User: The target is a MarR family transcriptional regulator from Paenibacillus.

Target sequence: MDRSAELVTFSGQFRCLLRSINQEWKKRMPHNLSYTQFKLMFRLHNEEKLKVSELAELMGLTSGAITGVVDKLIDEGYVTRERATDDRRVVYVEISPQGKTMIEELLESQSESISAMFNRLPDEDIQHLKRIFAQLLVHLEK

Starting minibinder: MKKEKEFSEKEITKIFIGFLVFLFIALVIFEQKKKGKGKKSHYEAIFLLFEATNTVEKFLDSQ

In silico complex, binder last:
């Protein structure tokens, strides 16, 4: 019995699964929303309104890069931008009602995609997965 | 003509850990949907799965 060969086959299966899931999520993205745009929208959904500088820090990007991503999202109607009244160097970005609807519908669509994956499994297999994770957690606590 | 890529024990271990993390987060999302958990934690789990999926895919492609 060769466990290394089984693990190589398994890793190939996992790679295929991940690519299929990513492809499905890309098909569901409106107007070819980029990975960076999705992350920015998610941050704004959580916080509603953020400075460009805060977005740059949260995402590990330059303020210039954030401005470029924001400009495209403004063109789509998903966010708005305004300068602070007491400091013109400070720029705020806020999610629009249309942007909030879009990101929530996208997140719900991704939730349905994940649920569909598990719904194809017998309940017995779901319970086995839950039992395995519970056992792994017990060993880590001991 | 396709050839399976040879992996070291360390690479196989990282792939397996990535799979376990992915599967755990995906299972959490599934259970949250069945139980009707609050949207904030559900959306956070979906975002985390998205991040994990892209991170693991980048790792697999770099090998």

Reply: All structures and binding changes here are computed predictions, with no measurement to confirm them.

User: Do the substitutions I12->V, I46->L, E51->Y and L60->V render the binder less effective?

Reply: Yes, it is predicted to be less effective, so the starting design stays. In helix 2, Y51 gives up the salt bridge to target K39, and the shorter V60 only grazes target R15. L46 keeps the same neighbors, while V12 in helix 1 shifts from target L7 to S11. The lost contacts may explain the drop, but no single substitution is isolated.

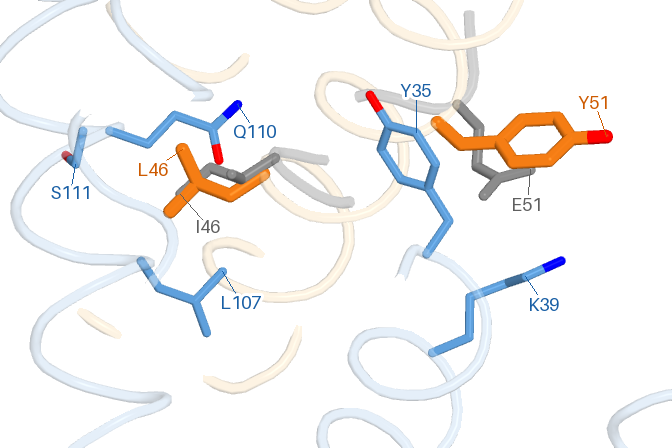
I46->L and E51->Y near target Y35, K39, L107, Q110 and S111, with old side chains gray, new ones orange and target residues blue. In every panel, a dashed line is a polar contact in that particular model; a bond that most other predictions lack is treated as absent in the text.

User: If the best design so far acquires K3->D and E57->L, which way does binding move?

Reply: Upward, the predictions say, and both are carried forward. In helix 2, E57 hydrogen-bonds to target N22, whereas L57 lies against L18, R19 and N22. Leucine plausibly suits the greasy L18 and arginine's hydrocarbon stem. Binder loop position 3 has no lasting contact either way, though an indirect contribution is possible.

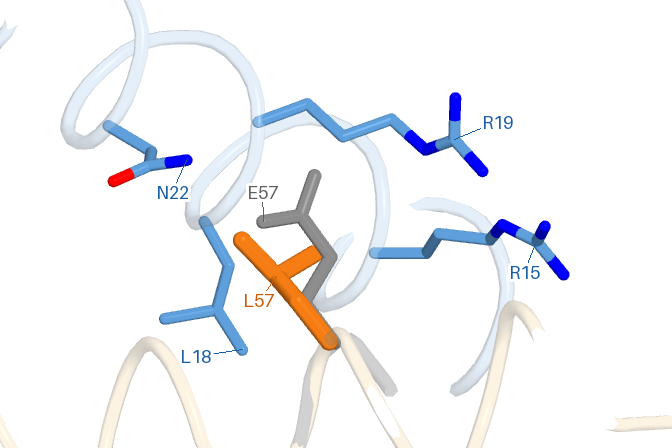
E57->L beside target R15, L18, R19 and N22.

User: How do you rate I29->R with D61->N?

Reply: Very harmful to predicted binding, so both are dropped. Binder I29 rests on target I114, and D61 forms salt bridges with target R15 and R19. The candidate puts charge at a hydrophobic contact and removes it from a charged one. Either could hurt, but its placement is too uncertain to read new contacts.

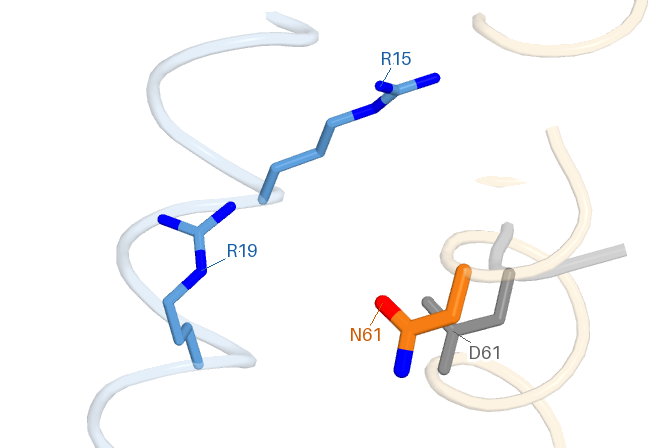
D61->N with target R15 and R19.

User: Can I order F22->Y with N54->T without worrying about losing binding?

Reply: No, binding is expected to drop, so neither is kept. Like the phenylalanine, Y22 in helix 1 meets target F14, L18 and I21, and T54 still touches target Y35. The contacts don't explain the loss, though a hydroxyl may be costly in that hydrophobic patch.

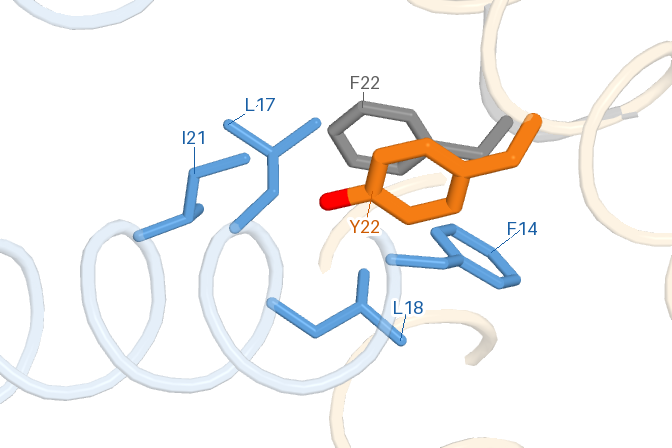
F22->Y among target F14, L17, L18 and I21.

User: Do L49->A and F50->Y make the binder stick better?

Reply: No, predicted binding worsens, and the pair is discarded. In helix 2, L49 contacts target W25 and I114, which alanine hardly reaches. Y50 retains the phenylalanine's target partners, W25, M29, Y35 and F38. Lost hydrophobic bulk at 49 is a plausible cause, though binder D61 also loses its salt bridge to target R15.

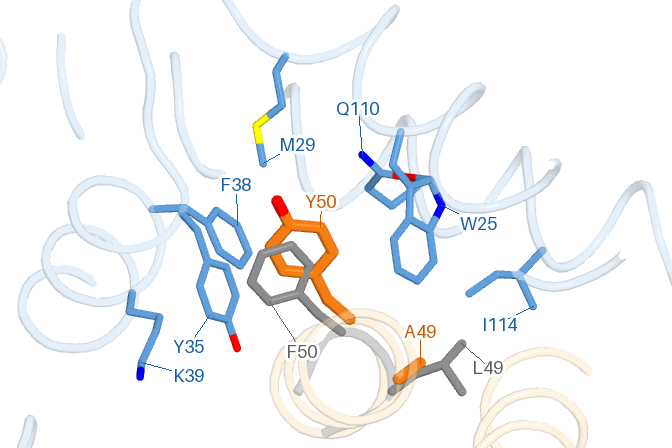
L49->A and F50->Y near target W25, M29, Y35, F38 and I114.

User: Would A26->E be a step backward?

Reply: Yes, a large one in the predictions, so alanine stays. A26 in helix 1 sits against target F118, while glutamate finds no stable partner, and several contacts elsewhere disappear. A longer, charged side chain probably cannot fit beside that aromatic ring.

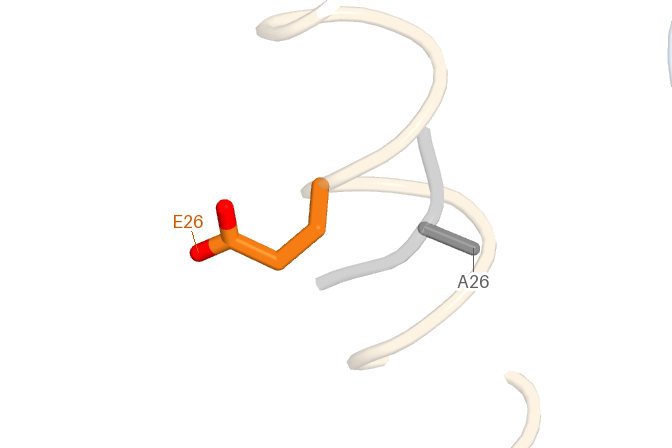
A26->E, with the old binder laid onto the new pose and no target residue close enough to draw.

User: Do H42->L and F50->H make the binder less effective?

Reply: No, it is predicted to be about equally effective, and the best design so far stands. Binder L42 touches target S111 without histidine's hydrogen bond. Binder H50 loses target M29 but keeps W25, Y35 and F38 and gains a hydrogen bond to Q110. These gains and losses may offset each other.

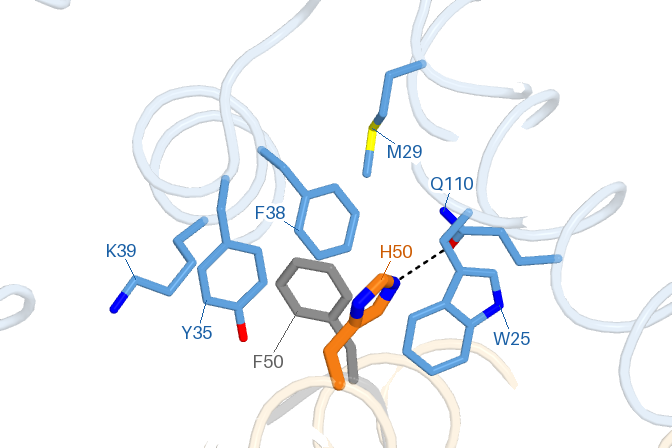
F50->H among target W25, M29, Y35, F38 and Q110.

User: Suppose the best design so far takes on L27->R. Where does binding go?

Reply: Sharply downward in the model, so leucine stays. L27 in helix 1 nestles against target F118 and F133, whereas arginine only brushes F118. Binder E31 also loses its salt bridge to target K130. A positive charge seems poorly suited to this hydrophobic patch next to a lysine.

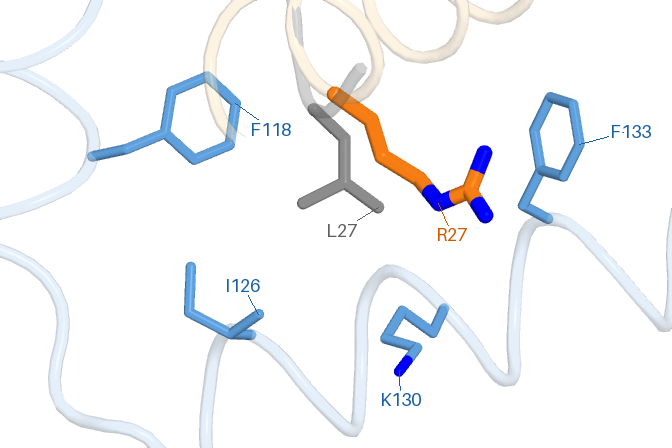
L27->R near target F118, I126, K130 and F133.

User: What is your rating of I12->Y, L23->A, F30->Y and N54->H together?

Reply: Beneficial to predicted binding, and all are carried forward. Each binder position keeps its target partners: Y12 with L7, A23 with F133, Y30 with S115, F118 and I126, and H54 with Y35. Binder L27 adds a contact with target L129. The helices may seat a little differently, but the contacts neither clearly explain the gain nor single out a substitution.

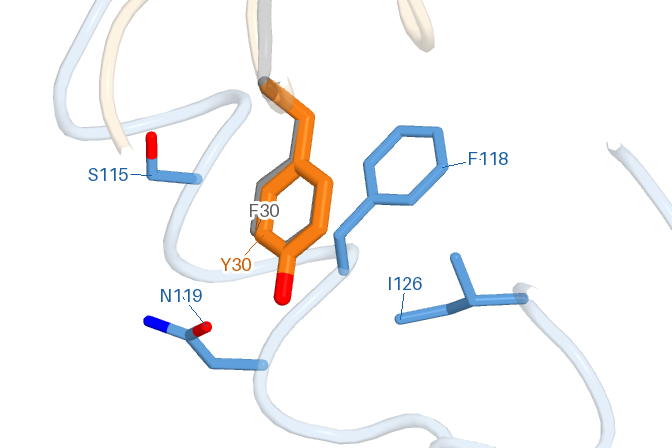
F30->Y beside target S115, F118, N119 and I126.

User: Can I order M1->V, F47->L, L57->M and L60->E without risking binding?

Reply: No, predicted binding falls steeply, and none is kept. In helix 2, L47 holds target F38 and F42 but loses K39, while M57 keeps the leucine's partners. E60 trades a backbone hydrogen bond to target R15 for salt bridges with R15 and R19. Binder position 1 stays out of contact. The new salt bridges evidently cannot rescue the combination, perhaps because hydrophobic coverage at 47 and 60 matters more.

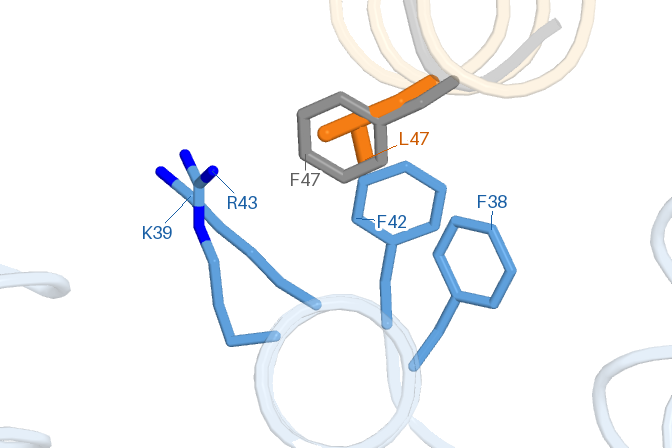
F47->L near target F38, K39, F42 and R43.

User: Does the binder hold on better with Y12->R and L49->W?

Reply: No, modelled binding is worse, so both are set aside. Binder R12 still touches target L7. Binder L49 contacts target I114, and tryptophan extends to I21, Q110 and M117 as well. That wider reach doesn't explain a loss, but the big ring may crowd the site, or arginine may suit L7 poorly.

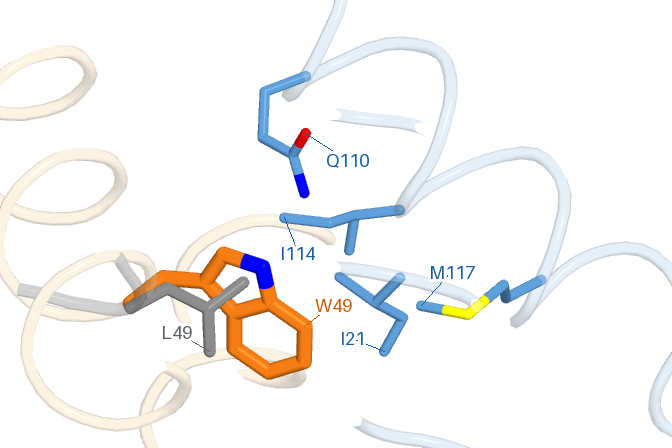
L49->W among target I21, Q110, I114 and M117.

User: Is E4->R a step backward?

Reply: No, more like standing still in the predictions, and it is not adopted. Binder E4 touches target V8, while arginine makes no lasting contact. Tolerating a charge reversal suggests this loop position contributes little.

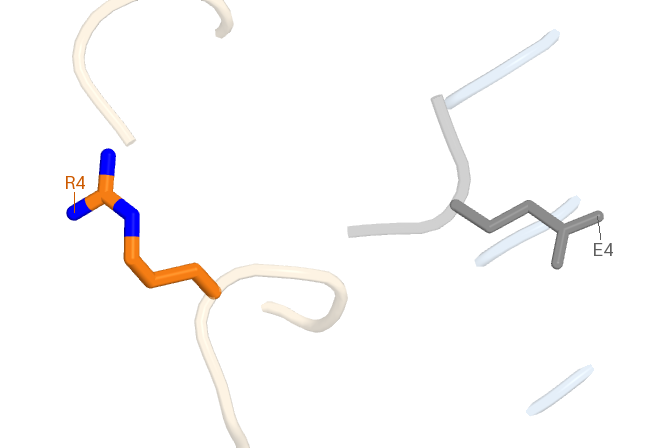
E4->R, with the old binder laid onto the new pose and no target residue near enough to show.

User: Does L60->F render the binder less effective?

Reply: No, it is predicted to be more effective, and F60 is carried forward. Near the end of helix 2, leucine contacts target R15, including through a backbone hydrogen bond. Phenylalanine loses that bond but spans S11, F14 and R15. The broad ring probably covers this surface better, consistent with the earlier setbacks for candidates carrying valine or glutamate here.

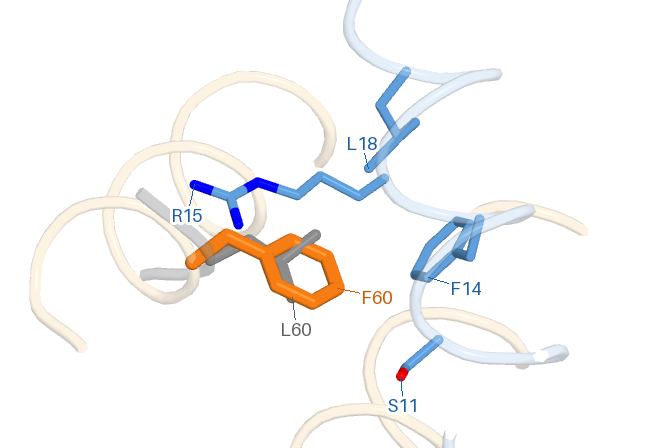
L60->F beside target S11, F14, R15 and L18.

User: If the best design so far gains A26->S, which direction does binding take?

Reply: Predicted binding stays flat, so A26 remains. Binder S26 touches target F118 just as alanine does. Set beside the glutamate result, this suggests the site accepts slight polarity provided the side chain is small and uncharged.

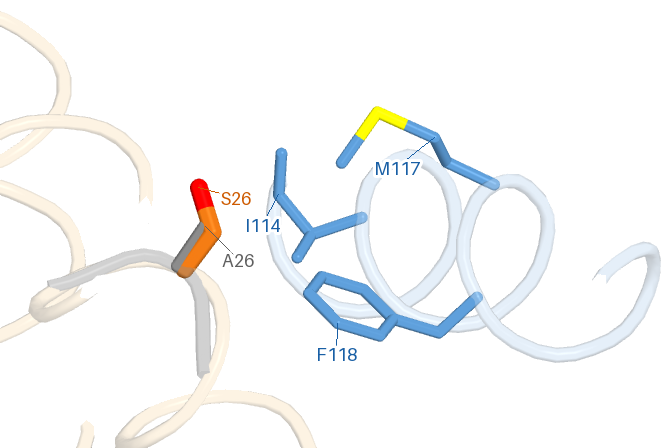
A26->S near target I114, M117 and F118.

User: How does E4->N with T53->I rate?

Reply: Neutral for predicted binding, and neither is kept. Binder N4 touches target V8, which glutamate only skims in this design. In helix 2, I53 keeps target L18 and exchanges W25 for I21, while binder D61 loses its salt bridge to target R19. The extra hydrophobicity seems to rearrange contacts without a net gain.

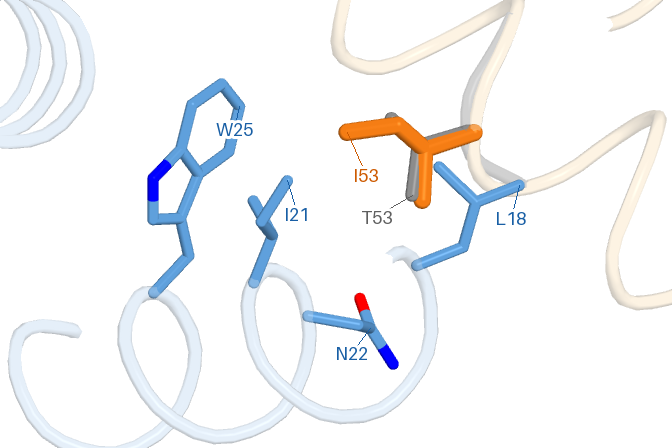
T53->I among target L18, I21, N22 and W25.

User: Can I order I15->S and count on keeping binding?

Reply: No, binding is expected to fall, so isoleucine stays. I15 in helix 1 lies against target S11. Serine hydrogen-bonds to it instead, but binder F60 loses S11, and binder E6 loses target S4 and V8. That bond apparently cannot replace isoleucine's nonpolar bulk.

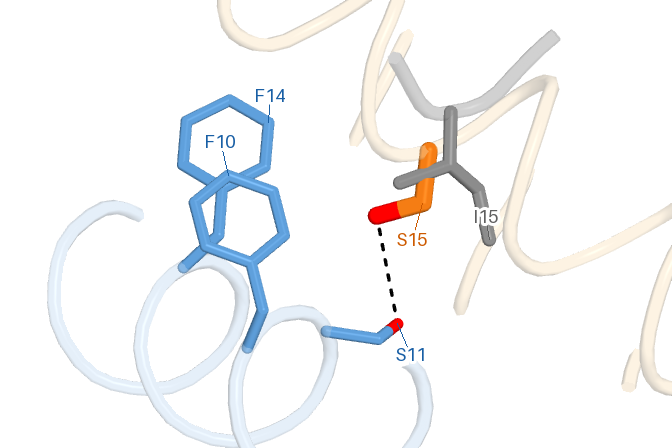
I15->S beside target F10, S11 and F14.

User: Do F47->E and D61->E help the binder stick?

Reply: No, they weaken predicted binding and are dropped. Binder E47 loses target K39 despite the opposite charge and remains against F38 and F42, probably poor company for a carboxylate. Binder E61 keeps aspartate's charge but loses the salt bridges to target R15 and R19, hinting that length matters. Either could cause the decline.

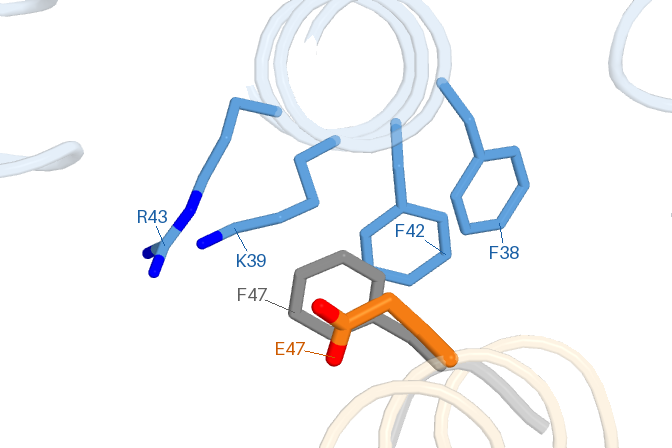
F47->E near target F38, K39, F42 and R43.

User: Would E6->D, I15->Y, Y30->Q and I46->L set the binder back?

Reply: Yes, predicted binding worsens greatly, and none is adopted. Binder Q30 gives up the ring's contacts with target S115, F118 and I126 for a hydrogen bond to N119. Binder D6 loses target S4 and V8, L46 loses Q110, and Y15 still meets S11. The salt bridge from binder E31 to target K130 also goes. Losing the ring at 30 may loosen this end of helix 1, but the blame cannot be separated.

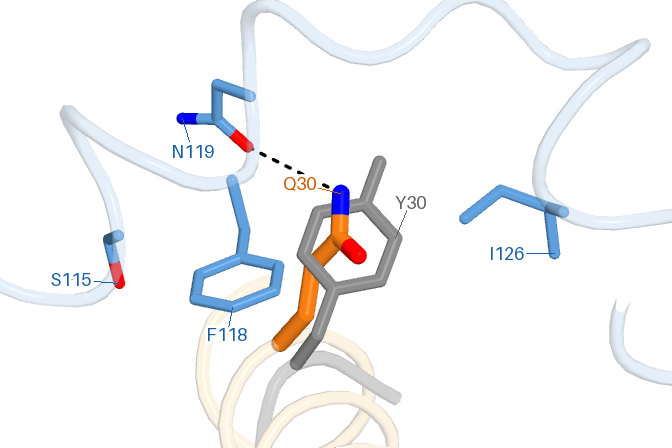
Y30->Q beside target S115, F118, N119 and I126.

User: Which design is best overall, and what does this target want?

Reply: The best carries K3->D, I12->Y, L23->A, F30->Y, N54->H, E57->L and L60->F. It is predicted to bind far better than the starting design, with a confidently modelled interface.

Final sequence: MKDEKEFSEKEYTKIFIGFLVFAFIALVIYEQKKKGKGKKSHYEAIFLLFEATHTVLKFFDSQ

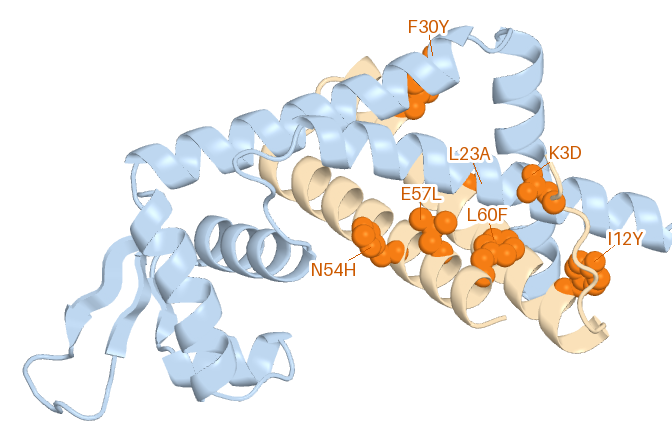
The whole final complex, with the target pale blue, the binder pale orange and side chains that differ from the start as orange spheres.

The predictions favor hydrophobic coverage from both helices. In helix 1, that means binder I15 against target S11, a small uncharged residue at 26 and leucine at 27 against target F118, and probably an aromatic ring at 30. Binder F16, F19 and F22 cover the target's F10, F14 and L18 patch, though their individual importance is untested.

In helix 2, the clearest predicted gain is phenylalanine at 60, across target S11, F14 and R15. On evidence from combined substitutions, the predictions also favor F47 by target F38 and F42, a medium-sized hydrophobe at 49, a ring at 50 and leucine at 57. The best design keeps binder E31, E51 and D61 paired with target K130, K39 and the R15 and R19 pair, respectively.

The predictions argue against charge at binder positions 26 and 27 and, less directly, at 29 and 47. They also discourage giving up a well-fitted hydrophobic side chain just to gain a hydrogen bond or salt bridge.